Worked variants of a designed minibinder against TsaE

Target, the tRNA threonylcarbamoyladenosine biosynthesis protein TsaE from a Chlamydiota bacterium (possibly one domain of it): MITSSPSETQREGMRLARTLLPGSLVALFGDLGAGKTTLVKGIITELTSLSMDEIPSPTFTYLHTYEATPPIFHFDLYRLQNASDFTQMGFLDYFSEGGICLIEWPERIASILPKNTLTVTLSHLENGRRKIDVCES
Starting binder, 70 residues: MLEEDEKLELYGIIQITKKGVRIIRPNVLYKKGGKEQLFSKRYVSKNLDEEKVKEIAEKFFNKVYEIVKR

Predicted structure:
Amino acid sequence: MITSSPSETQREGMRLARTLLPGSLVALFGDLGAGKTTLVKGIITELTSLSMDEIPSPTFTYLHTYEATPPIFHFDLYRLQNASDFTQMGFLDYFSEGGICLIEWPERIASILPKNTLTVTLSHLENGRRKIDVCES
Amino acid sequence: MLEEDEKLELYGIIQITKKGVRIIRPNVLYKKGGKEQLFSKRYVSKNLDEEKVKEIAEKFFNKVYEIVKR
């Protein structure tokens, strides 16, 4: 899938959200600025009643949770130094809560990702375009 | 001053309710000698920007630092 704008990337996130089930894990790979957060906000707006402005940007937090059915757990692991810290912070338990887990910077915890994790890779293309590849692992 | 076997790690969890209310939970994980203790507090706000989240978290971190070093 190729998108030509942030709005198109958000709509692809909304489309992807409709394929997710309770317990789904989505690992989002891509460099800074590749559109991961825009895609995630599309997923969250589709699965909740929240608008884009109600979805906070990542800060010092590793985890944003969204009250929904199923609940949504958005991880941004950019600052995480190692996978053992993820476990020590109690975050691993969220994988078995029956919610939808959206994981940015999943390479920080690659060794502990479940086998059935959906892999999404975002790449820069010319002229502000993005390539979005979805693959089951 | 923290000793060589002591570590404080600050992180946060933000919970967003169905109505868009933001619940901020700064966590400080204290590690000493292979043992761990979690300090946590809950703040509620409807309109909390990024700078306010950072300020709340840093203030809580400093409070925990004073607790563990008494």
């Amino acid at each position: 899938m190729i998108t030509s704008s942030p709005s198109e990337t958000q709509r692809e996130g909304m489309r992807l959200a409709r394929t997710l089930l309770p317990g789904s894990l989505v690992a989002l790979f891509g460099d800074l600025g590749a559109g991961k957060t825009t895609l995630v906000k599309g997923i969250i707006t589709e699965l909740t009643s929240l608008s884009m402005d109600e979805i906070p940007s990542p800060t010092f937090t590793y985890l944003h949770t969204y009250e929904a059915t199923p609940p949504i757990f958005h991880f941004d692991l950019y600052r995480l130094q190692n996978a053992s810290d993820f476990t020590q912070m109690g975050f691993l338990d969220y994988f078995s809560e029956g919610g939808i887990c959206l994981i940015e910077w999943p390479e920080r915890i690659a060794s502990i990702l479940p086998k059935n994790t959906l892999t999404v890779t975002l790449s820069h293309l010319e002229n502000g375009r993005r390539k979005i590849d979805v693959c089951e692992s | 001053m923290l000793e060589e076997d002591e570590k404080l790690e600050l992180y946060g969890i933000i919970q967003i309710t169905k109505k868009g209310v933001r619940i901020i939970r700064p966590n400080v994980l204290y590690k000493k000698g292979g043992k761990e203790q979690l300090f946590s507090k809950r703040y509620v706000s409807k309109n909390l920007d990024e700078e306010k989240v950072k300020e709340i978290a840093e203030k809580f971190f400093n409070k925990v630092y004073e607790i563990v070093k008494r």

The structures and the binding outcomes below all come from computation; none has been measured.

The target site centers on the strand Leu63 to Tyr66 and the loop before it, Thr59 to Tyr62. Beside them lie the helix residues Asp85, Gln88, Met89 and Phe91. The binder lays its first strand along this edge: Gly12, Ile14 and Ile16 make backbone hydrogen bonds to it, while Tyr11, Ile13 and Ile16 press side chains onto the target. On the binder's second strand, Lys31 forms a salt bridge with target Asp85. Its helix brings Glu50 and Lys54 to target Thr59 and Phe60. Each variant below is made from the incumbent, the best design so far.

Variant 1. In the starting binder, strand residue Tyr11 lies against target Tyr62, Met89 and Phe91, and its side chain hydrogen-bonds to the backbone of Met89. Helix residue Ala57 has no steady target contact. Binding after Tyr11Phe and Ala57Leu together: up, down, or flat?
Prediction: Up, by a large margin, so both edits are kept. Phe11 holds the same three neighbors without the hydrogen bond, and Leu57 now reaches target Phe60. Added hydrophobic contact probably helps, but the two edits' shares cannot be separated.

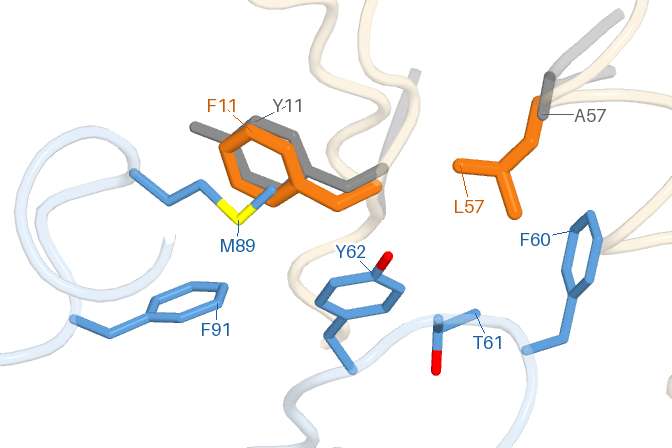
Tyr11Phe and Ala57Leu, with target residues Phe60, Thr61, Tyr62, Met89 and Phe91; the old side chains are gray, the new ones orange and the target's blue. Here and below, any dashes link polar atoms that lie close in one sampled model; a bond that most other predictions lack is treated as absent in the text.

Variant 2. Leu29, on the binder's second strand, touches target Gln88, and Lys54, on the helix, rests against Phe60. How do Leu29Asn and Lys54Ile, made together, change affinity for the target?
Prediction: Probably they lower it, and greatly; the incumbent stays. The model cannot place either new side chain reliably. One plausible factor is that asparagine puts a polar group where a hydrophobic one sat, but the pair does not show which edit matters.

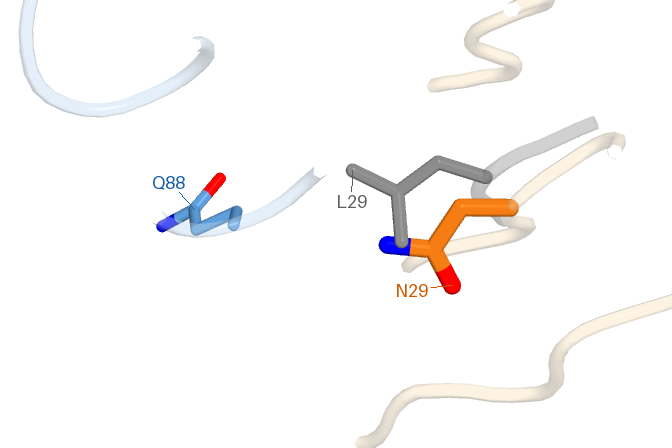
Leu29Asn laid onto the earlier design's pose, with target residue Gln88.

Variant 3. Phe11 sits among target Tyr62, Met89 and Phe91; Gln15, on the same strand, only grazes Thr65. One would like to ask whether Phe11Tyr with Gln15Glu is bad news for the binder.
Prediction: Yes, very bad news, and neither edit is kept. Tyr11 keeps its three neighbors and regains the hydrogen bond to the backbone of Met89, while Glu15 still only grazes Thr65. Gly12 loses a backbone hydrogen bond with Thr61. The regained bond evidently does not make up the difference, perhaps because a polar hydroxyl is costly to bury here.

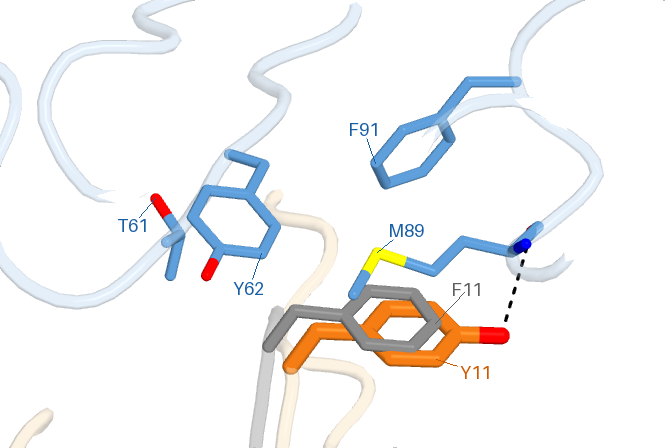
Phe11Tyr, with target residues Thr61, Tyr62, Met89 and Phe91.

Variant 4. Glu9, at the start of the first strand, sits near target Asp85, a like charge. Thr17, near that strand's end, makes slight contact with Leu50 and Glu67. Evaluate how Glu9Ala and Thr17Leu together affect this binder compared with the incumbent.
Prediction: The pair probably underperforms it by a wide margin and is dropped. Removing a like charge might be expected to help, yet the model no longer settles on a reliable placement for either residue. The contacts do not explain why.

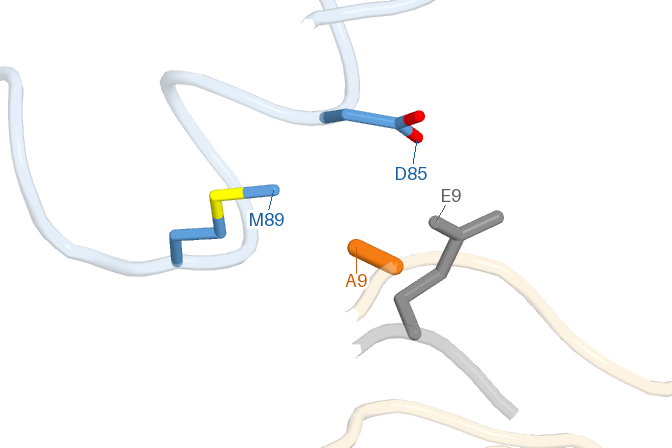
Glu9Ala, with target residues Asp85 and Met89.

Variant 5. Phe11 still fills the space beside target Tyr62, Met89 and Phe91, and Lys54 lies on Phe60. Does the change to Phe11Leu and Lys54Tyr leave the target bound more firmly than the incumbent does?
Prediction: No, much less firmly, so the incumbent stands. Neither new side chain gets a trustworthy position. Leucine is hydrophobic but not aromatic, which may matter beside Tyr62 and Phe91, though the edit at 54 could share the blame.

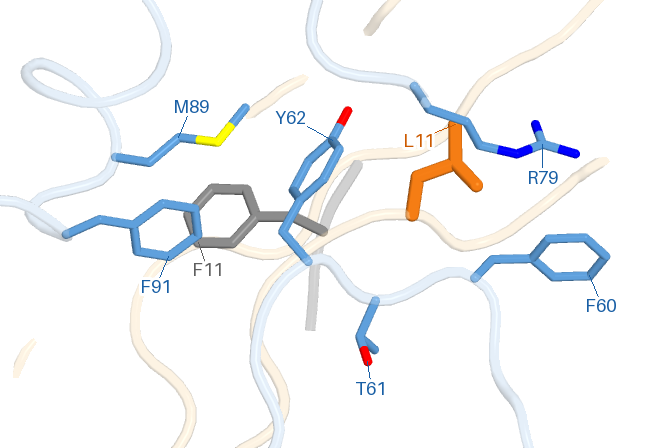
Phe11Leu, with target residues Phe60, Thr61, Tyr62, Arg79, Met89 and Phe91.

Variant 6. Lys19, in the loop after the first strand, lightly touches target Glu54; Leu29 covers part of Gln88. Binding after Lys19Gln and Leu29Thr: up, down, or flat?
Prediction: Down, steeply, and the edits are discarded. Thr29 has no steady contact, and Gln19 merely brushes Glu67. Arg22 gains a hydrogen bond to the backbone of Glu54, but Ile16 loses His64 and Glu36 loses Gln88. The smaller, more polar threonine probably covers Gln88 poorly, though Lys19Gln is not ruled out as a cause.

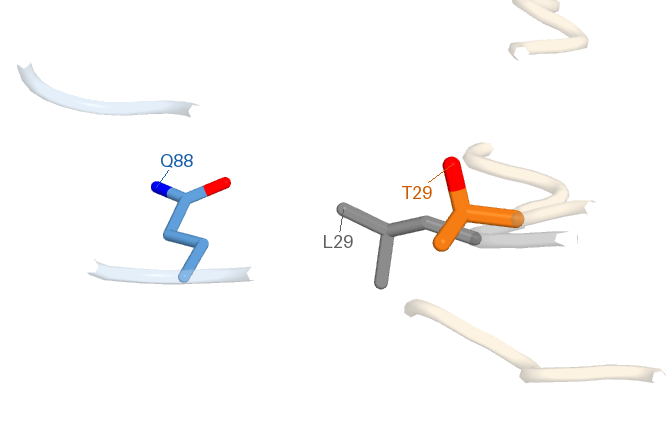
Leu29Thr, with target residue Gln88.

Variant 7. Ile16 lies against target Pro56, His64 and Tyr66, while its backbone hydrogen-bonds with Thr65 and Glu67. How does Ile16Leu, made alone, change affinity for the target?
Prediction: It probably lowers it greatly, so Ile16 remains. No dependable pose emerges for Leu16. Since the two side chains are equally hydrophobic in kind and the same size, shape is the likely difference, and this spot seems sensitive to it.

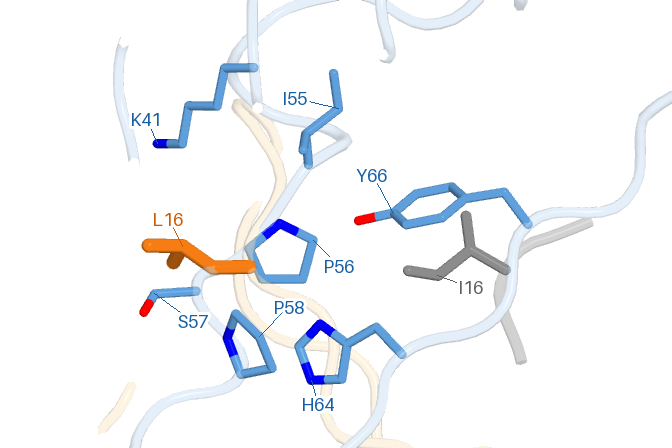
Ile16Leu laid onto the earlier design's pose, with target residues Lys41, Ile55, Pro56, Ser57, Pro58, His64 and Tyr66.

Variant 8. Ile13 nestles against target Leu63 and Phe91, and Arg22, on the second strand, rests on Pro56. Might one ask whether Ile13Asp with Arg22Gln is bad news for binding?
Prediction: Yes, seriously bad news; the incumbent is unchanged. Asp13 gains hydrogen bonds to Thr65 and still meets Leu63, but loses Phe91. Gln22 has no steady contact, and Lys18 and Leu29 lose theirs with Glu67 and Gln88. A charged group in a hydrophobic spot is a likely problem, though Arg22Gln may add to it.

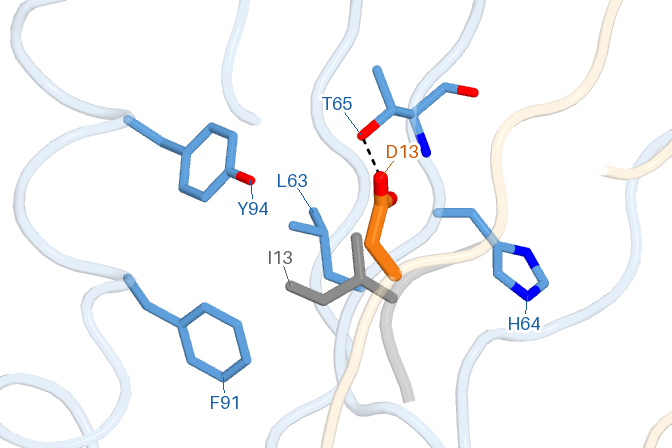
Ile13Asp, with target residues Leu63, His64, Thr65, Phe91 and Tyr94.

Variant 9. Phe11 keeps its place against target Tyr62, Met89 and Phe91; Gly20, early in the second strand, comes only marginally near Leu50 and Glu54. Evaluate Phe11Val and Gly20Tyr, made together, against the incumbent.
Prediction: They probably underperform it badly and are not carried forward. The model is unsure where either new side chain goes. Valine is smaller than phenylalanine and not aromatic, so it may fill the site poorly, but the bulky Tyr20 could also be at fault.

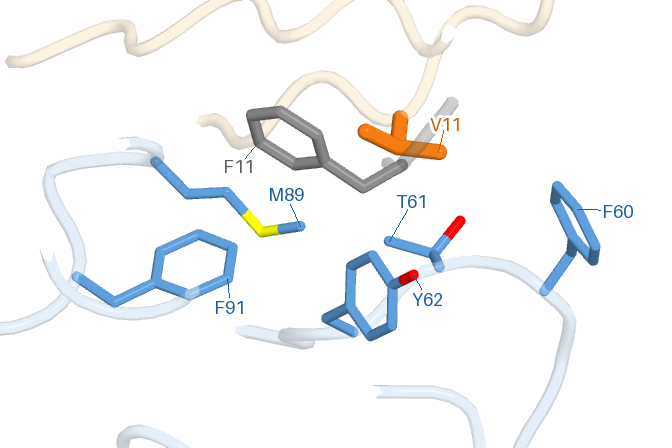
Phe11Val, with target residues Phe60, Thr61, Tyr62, Met89 and Phe91.

Variant 10. Gln15 has only slight contact with target Thr65, and Glu36, on the third strand, lies against Gln88. Do Gln15Glu and Glu36His together leave the target bound more firmly than the incumbent does?
Prediction: Yes, more firmly, and both edits join the incumbent. Glu15 and His36 keep the contacts of the residues they replace. Leu29 gains Met89, while Lys31 loses a hydrogen bond to Gln88. These small shifts do not clearly explain the gain or say which edit brings it.

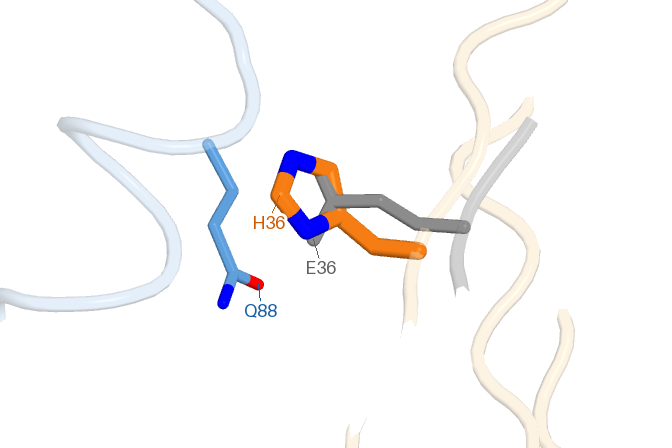
Glu36His, with target residue Gln88.

Variant 11. Glu9 now has marginal contact with target Met89, and His36 covers Gln88. Binding after Glu9Asn and His36Phe: up, down, or flat?
Prediction: Down, by a lot, so Glu9 and His36 stay. Asn9 makes slight contact with Asp85 and Met89, and Phe36 still covers Gln88. Elsewhere, Lys31 loses its salt bridge with Asp85, Leu29 loses Met89 and Lys54 loses Phe60. The lost charge pairing is a likely part of the drop, but either edit could be behind it.

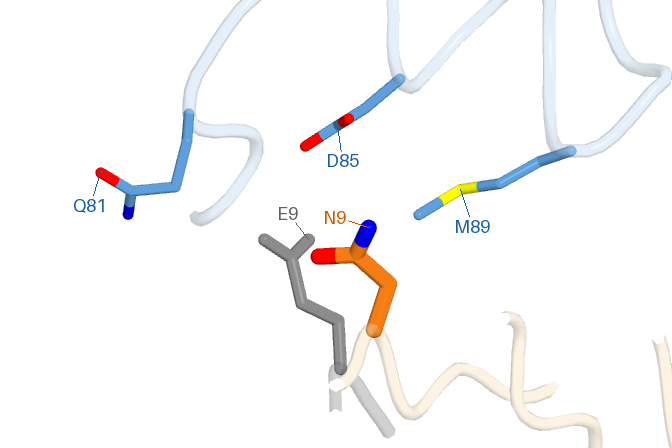
Glu9Asn, with target residues Gln81, Asp85 and Met89.

Variant 12. Phe11 is edited alone this time, from its position against target Tyr62, Met89 and Phe91. How does Phe11Gln change affinity for the target?
Prediction: It probably lowers it sharply, and Phe11 stays. Gln11 has no reliable modelled position. With no second edit to share the blame, the loss belongs to this change, and the likely reason is a polar side chain facing a largely hydrophobic, aromatic patch.

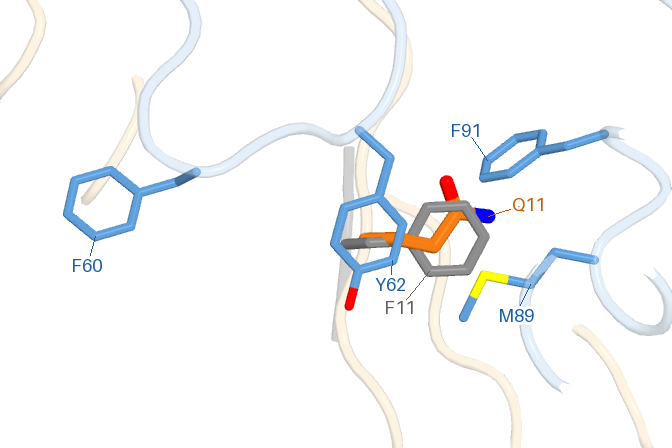
Phe11Gln, with target residues Phe60, Tyr62, Met89 and Phe91.

Variant 13. Arg22 rests on target Pro56 and its side chain hydrogen-bonds to the backbone of Asp53; Leu29 touches Gln88 and Met89. Is the pair Arg22Leu and Leu29Met, if one may ask, bad news for the binder?
Prediction: Yes, very bad news, and the pair is rejected. Both new side chains are placed without confidence. Leucine cannot make arginine's hydrogen bond, which may contribute, but the contacts do not settle how much each edit costs.

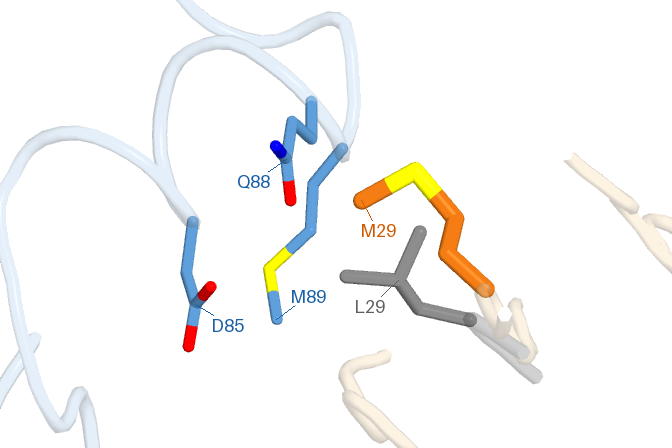
Leu29Met laid onto the earlier design's pose, with target residues Asp85, Gln88 and Met89.

Variant 14. Ile13 covers target Leu63 and Phe91. Lys18, in the loop after the first strand, lies along Glu67 and hydrogen-bonds to it through its backbone. Evaluate Ile13Ala and Lys18Arg together against the incumbent.
Prediction: They probably underperform it by a large margin, and the incumbent holds. Arg18 keeps both contacts with Glu67, whereas Ala13 has only slight contact with Thr61 and Leu63, and Leu29 loses Met89. Alanine's small size is the likelier cause, though the pair does not prove it.

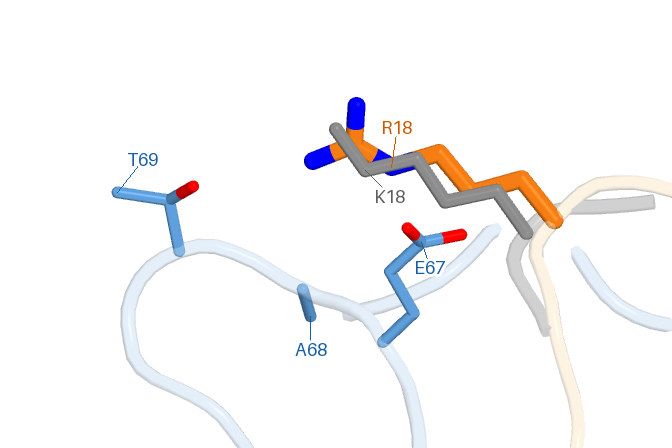
Lys18Arg, with target residues Glu67, Ala68 and Thr69.

Variant 15. Ile16 now touches target Leu50, Pro56 and Tyr66, with backbone hydrogen bonds to Thr65 and Glu67. Does Ile16Tyr, made alone, leave the target bound more firmly than the incumbent does?
Prediction: Yes, more firmly, and Tyr16 is carried forward. It keeps Pro56, Tyr66 and both backbone bonds, gives up Leu50, and gains contact and a hydrogen bond with His64. Tyrosine probably suits this spot because it offers both an aromatic face and a polar hydroxyl.

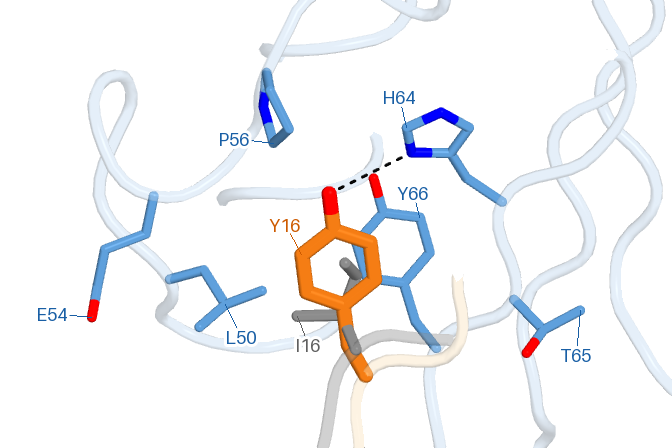
Ile16Tyr, with target residues Leu50, Glu54, Pro56, His64, Thr65 and Tyr66.

Variant 16. Glu15 has no more than slight contact with target Thr65. Binding after Glu15Tyr, the only edit: up, down, or flat?
Prediction: Down, plainly though not drastically, so Glu15 stays. Tyr15 lies more fully against Thr65, yet the computed binding is weaker. The contacts do not explain this; they show only that more contact is not always better.

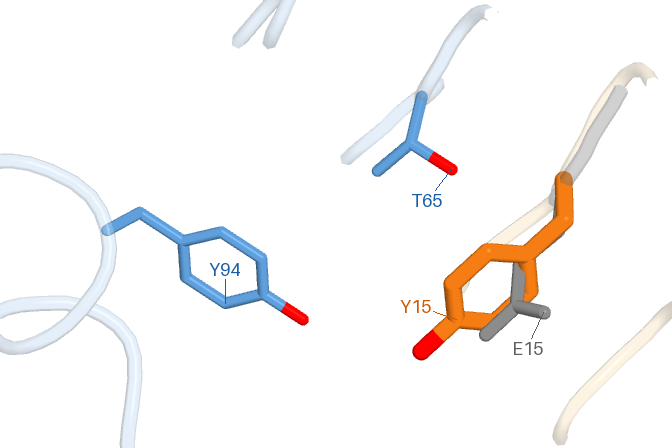
Glu15Tyr, with target residues Thr65 and Tyr94.

Variant 17. Phe11 is again edited alone, from its place beside target Tyr62, Met89 and Phe91. How does Phe11Trp change affinity for the target?
Prediction: It probably lowers it, plainly but not drastically, and Phe11 is retained. Trp11 keeps all three neighbors, and Lys31 gains a hydrogen bond to Gln88. However, Leu29 loses Asp85 and Met89, and His36 loses Gln88. The larger ring system may disturb the side chains around it.

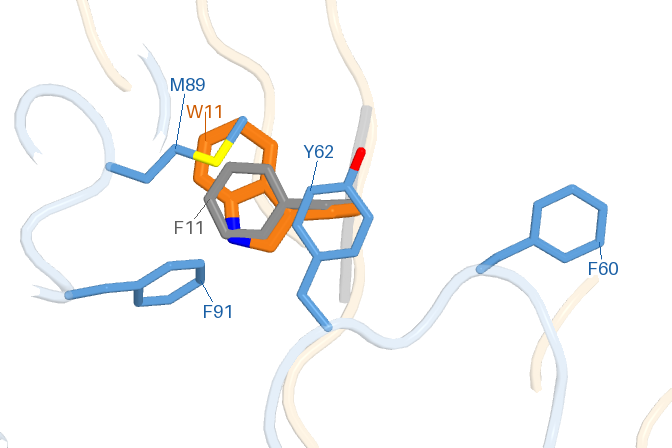
Phe11Trp, with target residues Phe60, Tyr62, Met89 and Phe91.

The best design overall is the one reached at variant 15, carrying Tyr11Phe, Gln15Glu, Ile16Tyr, Glu36His and Ala57Leu. Its predicted binding is far better than the starting binder's.
Final binder: MLEEDEKLELFGIIEYTKKGVRIIRPNVLYKKGGKHQLFSKRYVSKNLDEEKVKEILEKFFNKVYEIVKR

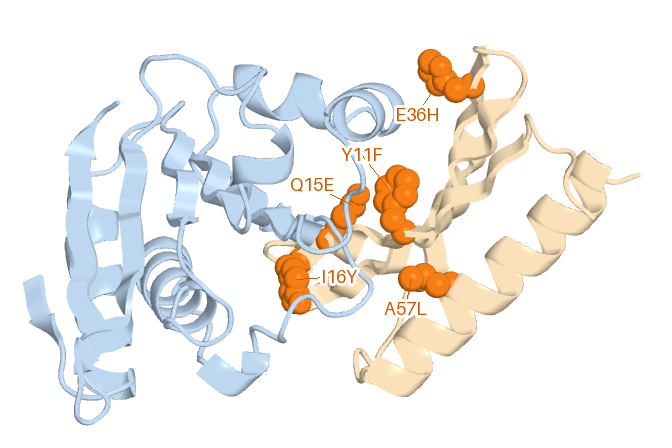
The whole final complex, with the target pale blue, the binder pale orange and the side chains that differ from the start as orange spheres.

What this target wants, as far as the predictions go, is a binder strand paired along Phe60 to Glu67 with well-fitted side chains on it. Position 11 favors phenylalanine against Tyr62, Met89 and Phe91. Glutamine and tryptophan each fail there alone, while tyrosine, leucine and valine fail in company. Position 16 favors tyrosine, which meets Pro56, His64 and Tyr66; isoleucine is second, and leucine is much worse.

Other lessons are less certain because edits came together. Position 13 seems to need a hydrophobic side chain of isoleucine's size for Leu63 and Phe91, since aspartate and alanine both accompany large losses. Leucine looks best at 29, near Asp85, Gln88 and Met89. Lys31 is worth keeping for its salt bridge with Asp85. Histidine at 36 and leucine at 57, facing Gln88 and Phe60, both arrive in improved pairs. Glu9 is best left alone despite the like charge nearby, as both pairs that replace it do badly. The predictions advise against polar groups at 11, and against assuming that an extra contact or hydrogen bond means tighter binding.